A protein surface that mixes arginines and asparagines with alanine, proline and isoleucine poses a chemical problem: a binder must cover the nonpolar groups without stripping water from polar ones it cannot then satisfy. Our example is a largely helical face of a DUF982 domain-containing protein from Rhizobium, and the binder is a nanobody. All structures and outcomes here are computational predictions, not measurements.

The target sequence: MSLRDCGQGVDVMQHSHGVWSSWVTVVFEHDNVRTLASPREALDVLQGEWPRPGGPRHRNAVNACRGALDKTTPLAIARASFLSACGEAGMACAVTAACPPHPVSITIP

The starting nanobody: DVQLVESGGGSVQAGGSLRLSCAASGRTDDDAIFAWFRQAPGKEREFVVAIVRADGIPSYADSVKGRFTISVDNAKDTVYLQMNSLKPEDTAVYYCAAVKNNPETGRLKFYWGLGTQVTVSS

Computed backbone of the complex, before any changes:
């Protein structure tokens, strides 16, 4: 988790390695909470210990994350596909800021 | 195979609102992804928002979160982008995209509209 701490390390990773500008936090079984910063990390969990594999949204997320690694699919589409797969699997997930500014950078709608 | 037609672009003053529409023709699956991208002059095309057709869970770019809202009318195969509190920085050509799984390659295939211009003046 040190690479996901707020600070300069997160910015370097985003610049160099296909990292999402906003991360995804997922709750697995037994309250195992993971924060995923990239399609690579998402693909690892999709192809590893996924609770309900084989559904259409799971398959789409695998393909979108592979495409993001090949730079043929935009990173944001991979994130959207992953969130949809979480919903299909009944998993709690949310988009979380990688390093949210606070308090002078908060934008009010 | 899938054709996309955007409409609703135009010129507004900062703080104003516009609603873009994207009509899809051709066959789209329930697991298709609809997305909006935009491209300002001299800049790369950037992601705005995506939603999977069937489950309605949107994913927004940080720059538009809270101001833009995507919705889908599945009966009309039409995707909408409600843009509120517009800023000059939102000036761009807005592109609708449909994204489908290609089972033969294991990759997603993108279908793009021709785009609609949005101009926000201060």
């Amino acid at each position: 988790m040190s690479l996901r701490d707020c600070g300069q390390g997160v910015d370097v990773m985003q610049h160099s390695h296909g990292v999402w500008s906003s991360w995804v936090t997922v709750v697995f079984e037994h309250d195992n909470v993971r924060t995923l910063a990239s399609p690579r990390e998402a693909l690892d969990v999709l192809q590893g210990e996924w609770p309900r594999p084989g559904g259409p949204r799971h398959r789409n997320a695998v393909n979108a994350c592979r495409g993001a690694l090949d730079k043929t699919t935009p990173l944001a589409i991979a994130r959207a596909s992953f969130l949809s797969a979480c919903g299909e699997a009944g998993m709690a997930c949310a988009v979380t800021a990688a390093c949210p500014p606070h308090p002078v950078s908060i934008t009010i709608p | 195979d899938v054709q996309l037609v955007e409409s609703g672009g135009g010129s507004v003053q900062a703080g104003g609102s516009l609603r873009l529409s994207c009509a899809a023709s051709g066959r789209t699956d329930d697991d298709a992804i609809f997305a909006w991208f935009r491209q300002a002059p001299g800049k790369e095309r950037e992601f705005v928002v995506a939603i999977v057709r069937a489950d309605g869970i949107p994913s927004y770019a940080d720059s538009v979160k809270g101001r833009f809202t995507i919705s889908v009318d599945n009966a009309k195969d039409t995707v909408y982008l409600q843009m509120n509190s517009l800023k000059p920085e939102d000036t761009a050509v807005y592109y609708c995209a449909a994204v489908k799984n290609n089972p033969e390659t294991g990759r997603l295939k993108f279908y793009w509209g021709l785009g609609t211009q949005v101009t926000v003046s201060s």

Numbering runs sequentially along each chain, not by an antibody scheme. At the outset, the binder's CDR1 loop meets target N60 and I77, CDR2 meets R79, A80 and S84, and CDR3 reaches from N63 to I77. Framework residues F37 and F47 rest against target P74, A76 and I77. Each round edits the current lead, initially this starting design, and is compared with it.

Round 1 makes two edits in CDR3, N101E and F110R. Binder N101 hydrogen-bonds to target N63, and F110 lies against target T73, P74 and I77. The modelled interaction gets weaker, and no reliable binding arrangement emerges. Putting a charge on a mostly nonpolar patch is a plausible cost, but the two edits cannot be separated.

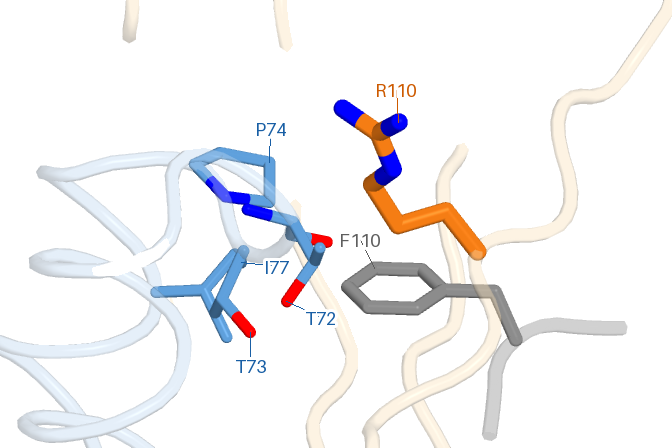
F110R beside target T73, P74 and I77, with the old side chain gray, the new one orange and target residues blue. These views use one predicted model apiece and draw its polar contacts as dashes; a bond that most other predictions lack is treated as absent in the text.

Round 2 tries G106P in CDR3, where the glycine only grazes target N63. The calculation favors it, and it becomes the current lead. The proline rests against target R66, while neighboring binder R107 gains contact with R66 and G67. Proline probably helps both by adding surface and by restricting a flexible loop.

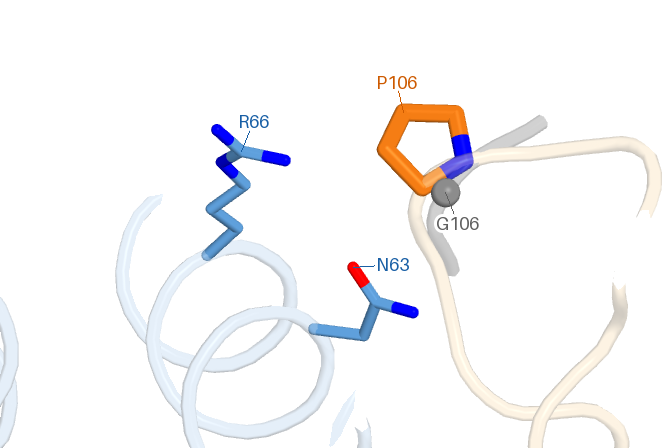
G106P with target N63 and R66.

Round 3 combines D31K, T105R and R107M. In CDR1, D31 touches target P56, forms a salt bridge with R57 and makes a backbone hydrogen bond to N60. Binder T105 brushes target N63, and R107 pairs with target D70 while lying against G67 and the like-charged R66. This set is strongly disfavored by the calculation, which cannot place the binder with confidence. Removing salt-bridge partners while adding positive groups near an arginine-rich surface is a likely cause.

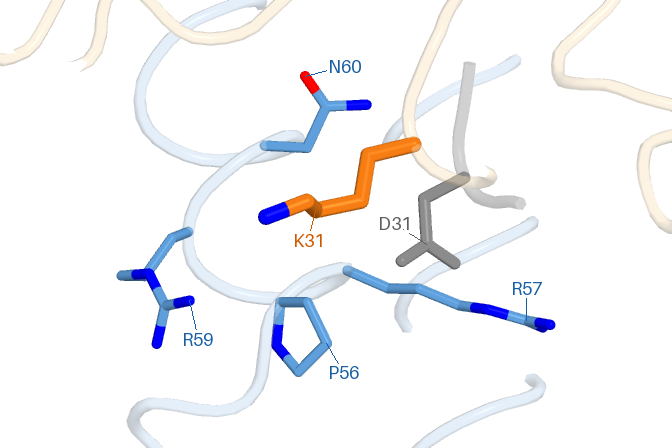
D31K with target P56, R57, R59 and N60.

In round 4 the edits are I33L in CDR1 and A54I in CDR2. Binder I33 sits against target I77, and A54 just reaches target R57. The modelled interaction is essentially unchanged, so the lead stays. L33 touches both I77 and A80, while I54 remains at the fringe of R57. Both swaps preserve nonpolar character, which may be why the pair is tolerated.

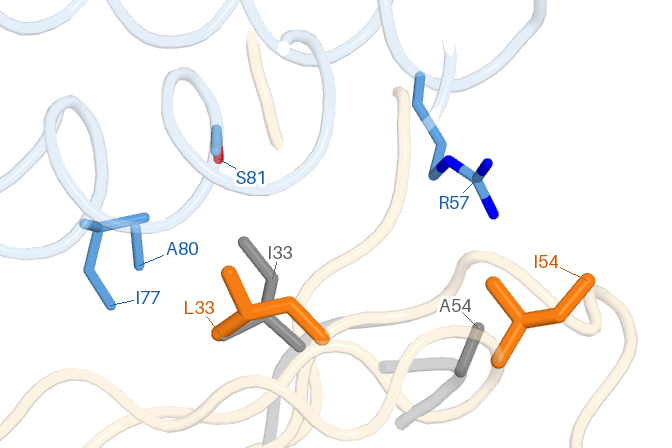
I33L and A54I with target R57, I77, A80 and S81.

Round 5 pairs D31W with P106H, replacing the aspartate that engages target P56, R57 and N60 and the proline that meets R66. The result is a weaker modelled interaction. W31 finds no lasting contact, and H106 only skims target N63 and R66. Either the lost charge pair or the lost proline could be responsible.

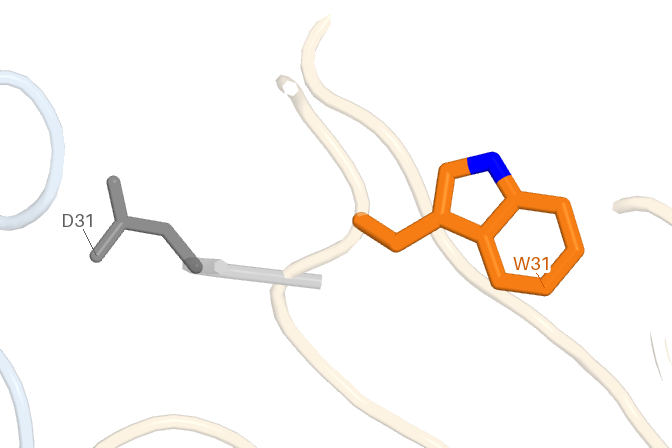
D31W, with the old binder laid onto the new pose and no target residue near enough to draw.

Round 6 introduces A54Y and L108E. Binder A54 is at the edge of target R57, and L108, in CDR3, covers target N63 and A64. The calculation disfavors the pair heavily and yields no dependable complex. A carboxylate may be costly to bury against alanine, though the bulky tyrosine could also contribute.

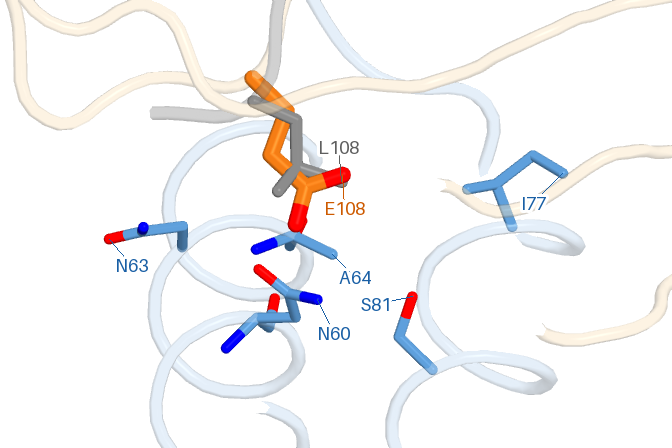
L108E with target N60, N63, A64, I77 and S81.

Round 7 makes the single edit F110E, at the ring lying on target T73, P74 and I77. The modelled interaction gets much weaker, with no well-defined docking. Proline and isoleucine offer a charged side chain nothing in exchange for its water, so this patch probably needs nonpolar cover.

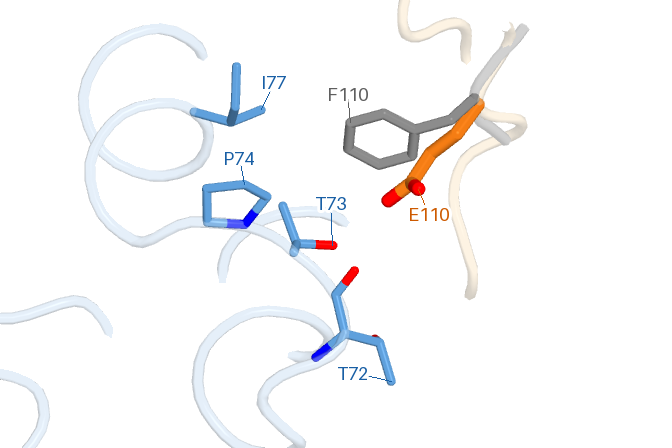
F110E with target T72, T73, P74 and I77.

Round 8 brings D29S, V52A and A54I together. Binder D29 has no consistent target contact, V52 touches target S84, and A54 lightly meets R57. Here the modelled interaction gets much stronger, and all three edits pass into the current lead.

S29 stays off the target, A52 still touches S84, and I54 makes a backbone hydrogen bond to R57. Elsewhere, binder D31 settles against target N60, I57 reaches C93, and I33 shifts from I77 to A80. A smaller residue at 52 may let CDR2 seat differently. No edit is isolated, however, and A54I brought no net gain alongside I33L in round 4.

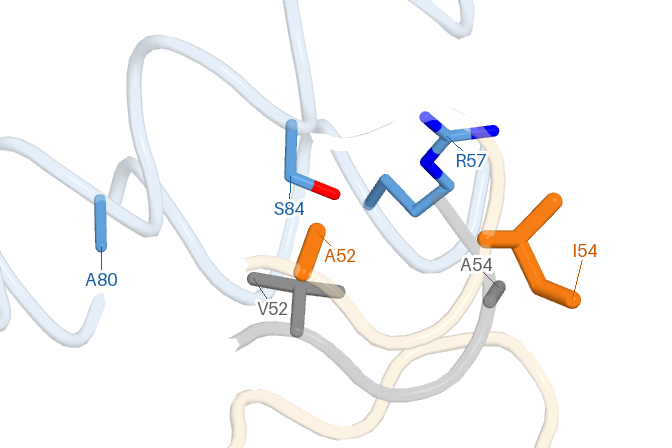
V52A and A54I with target R57, A80 and S84.

Round 9 tests P58T and F110Y. Binder P58, in CDR2, has a marginal contact with target V95, and F110 now rests on P74 and I77. These edits are sharply disfavored by the calculation, and the binder's placement becomes uncertain. The tyrosine hydroxyl may not fit the nonpolar patch, or losing the proline may loosen CDR2.

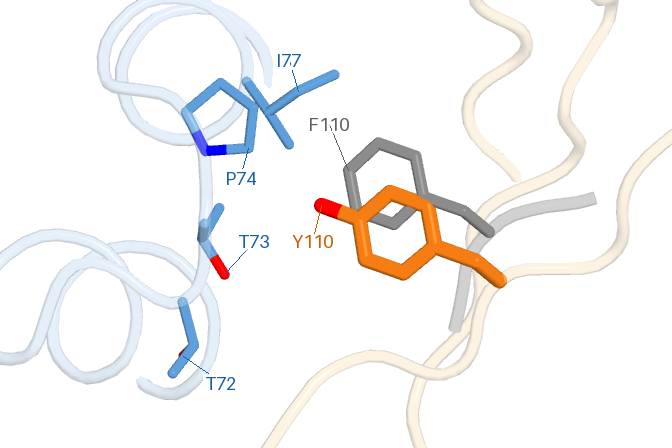
F110Y with target T72, T73, P74 and I77.

Round 10 applies F110L alone to that same contact with target P74 and I77. A much weaker modelled interaction follows. Leucine keeps P74 but loses I77. Being nonpolar is apparently not enough here, and the reach and flat face of phenylalanine seem to matter too.

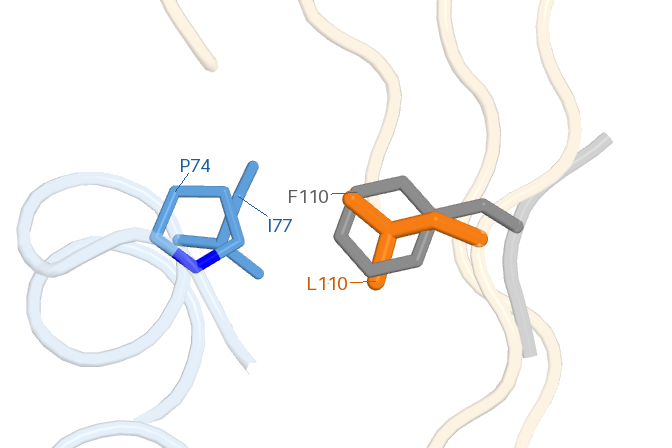
F110L with target P74 and I77.

Round 11 joins I33P to F110L, changing the binder residues that touch target A80 and the P74/I77 patch, respectively. The calculation strongly disfavors the combination. P33 still meets A80, and L110 again reaches only P74. Binder D31 trades contacts with target N60 for R57 and S84, and I54 loses its hydrogen bond to R57. Since F110L alone is already costly, we learn little about the proline.

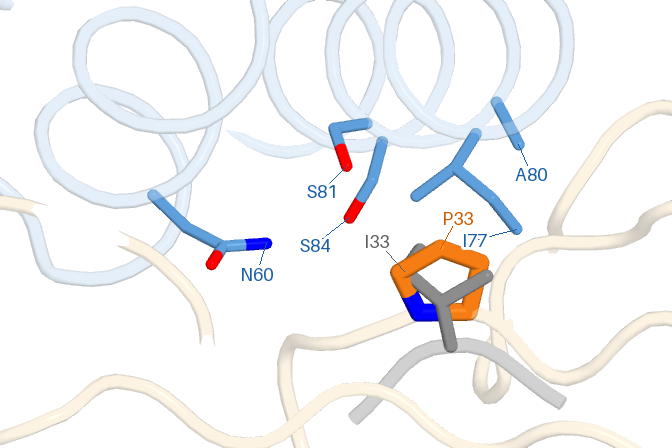
I33P with target N60, I77, A80, S81 and S84.

Round 12 turns to I33Q, again at the isoleucine against target A80. The modelled interaction weakens greatly. Yet Q33 hydrogen-bonds to target N60 and S81, while binder D31 loses a hydrogen bond to N60. The new bonds may not repay the cost of burying an amide and displacing an existing partner.

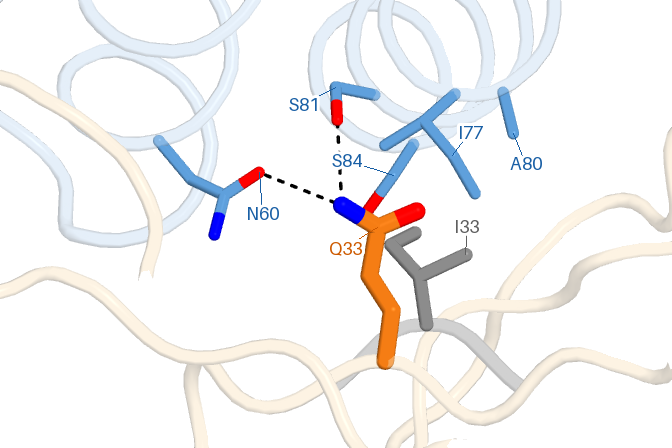
I33Q with target N60, I77, A80, S81 and S84.

Round 13 makes the edit A50G in CDR2, where the alanine lightly contacts target I77 and A80. It is disfavored by the calculation, and by a wide margin. G50 grazes only A80, and binder F47 gains contact with I77. These small changes hardly explain so large an effect, though glycine may leave a cavity or loosen the backbone.

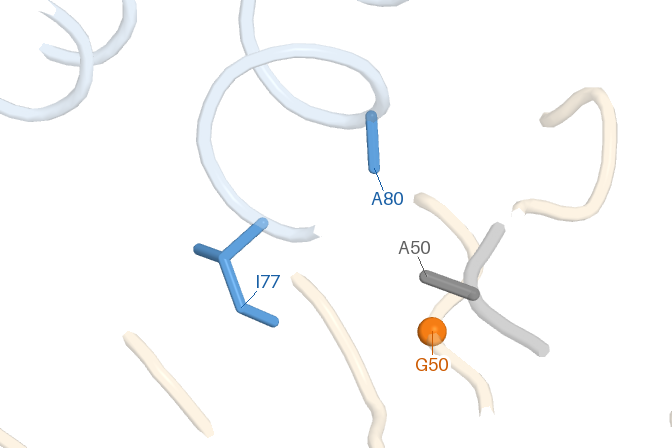
A50G with target I77 and A80.

Round 14 combines I33L, T105S and K109T. Binder I33 touches target A80, T105 skims N63, and K109 has no persistent contact. With these edits the modelled interaction gets weaker. L33 touches A80 and S81, neither S105 nor T109 holds a contact, and binder R107 loses target R66, G67 and its salt bridge to D70. Which edit is responsible remains unclear.

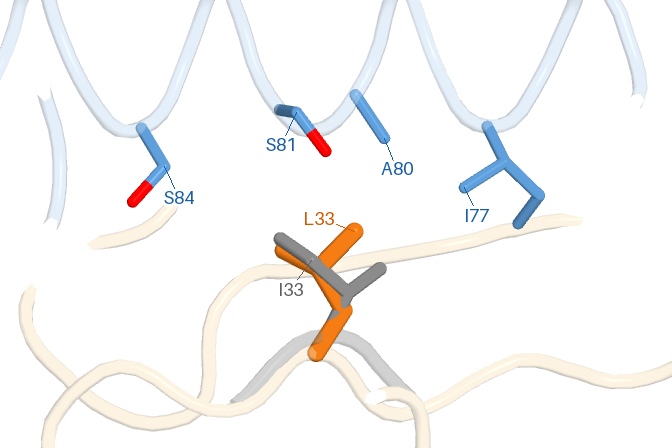
I33L with target I77, A80, S81 and S84.

Round 15 tries D55T in CDR2, where the aspartate only just reaches target R57. The modelled interaction becomes far weaker. T55 touches target S84, and binder D30 gains a backbone hydrogen bond to R57, but I54 loses its own and D31 no longer sits snugly against N60. The aspartate may help by shaping the loop or by offering negative charge near the arginine.

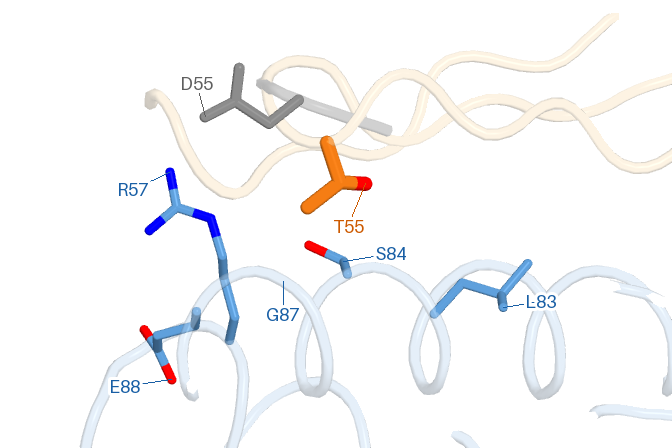
D55T with target R57, L83, S84, G87 and E88.

Round 16 edits two CDR3 residues that make no stable target contact, through E104G and K109T. The pair is favored by the calculation and enters the current lead. Neither new residue holds a contact either, but binder N101 now lies against target R59 and hydrogen-bonds to the backbone of P56 and N60.

The benefit therefore seems indirect, perhaps from a reshaped loop, and cannot be assigned to one edit. Binder R107 again loses R66, G67 and D70, so that loss alone need not explain round 14.

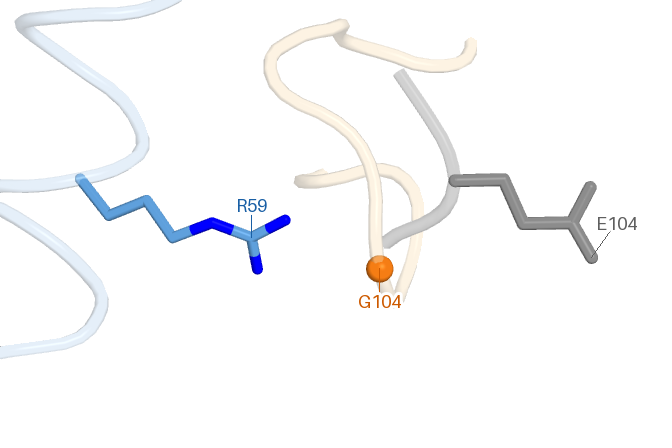
E104G with target R59.

Round 17 makes the edit N102Y in CDR3, where the asparagine has a backbone hydrogen bond to target R59. The calculation disfavors it strongly. Y102 keeps no regular contact, and binder N101 loses its new links to target P56, R59 and N60. The large ring probably disturbs the loop shape that both asparagines rely on.

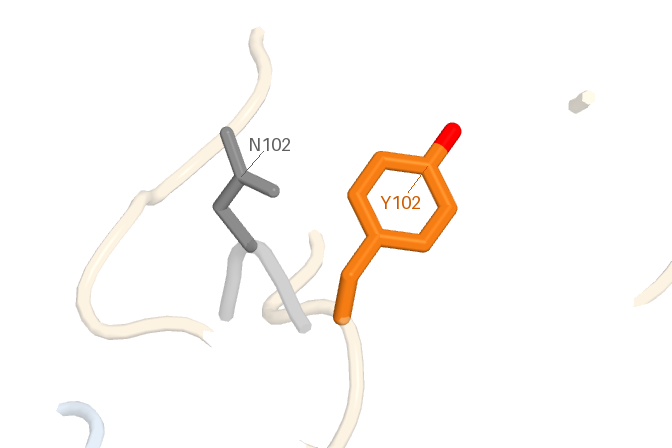
N102Y, with no target residue near enough to draw.

The best design is the lead from round 16, carrying D29S, V52A, A54I, E104G, G106P and K109T. Its modelled interaction is much stronger than that of the starting nanobody, and its interface is predicted with confidence.

Its sequence: DVQLVESGGGSVQAGGSLRLSCAASGRTSDDAIFAWFRQAPGKEREFVVAIARIDGIPSYADSVKGRFTISVDNAKDTVYLQMNSLKPEDTAVYYCAAVKNNPGTPRLTFYWGLGTQVTVSS

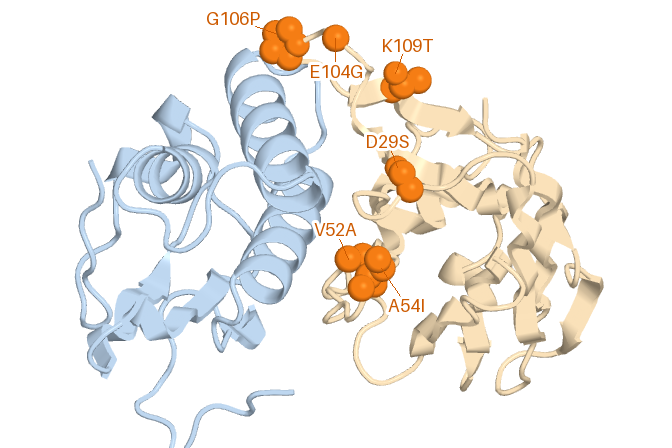
The whole final complex, with the target pale blue, the binder pale orange and side chains that differ from the start as orange spheres.

What does this target want? On its nonpolar side, the predictions favor phenylalanine at binder position 110, covering target P74 and I77 alongside binder F37 and V99, with F47 on target A76. They favor an aliphatic residue at 33 against target A80 and retention of alanine at 50. Leucine at 108 covers target A64, although it was never changed alone.

Along the polar stretch from target P56 to N63, the predictions favor compact hydrogen-bonding residues at binder D31, N101 and N102, with aspartate kept at 55. They also favor proline at 106 and, as groups, S29 with A52 and I54, and G104 with T109. They disfavor charge or a smaller side chain at 110, glutamine at 33, glycine at 50, threonine at 55 and a bulky ring at 102. Added positive charge near the target's arginines also looks unpromising, though it was tried only in combination.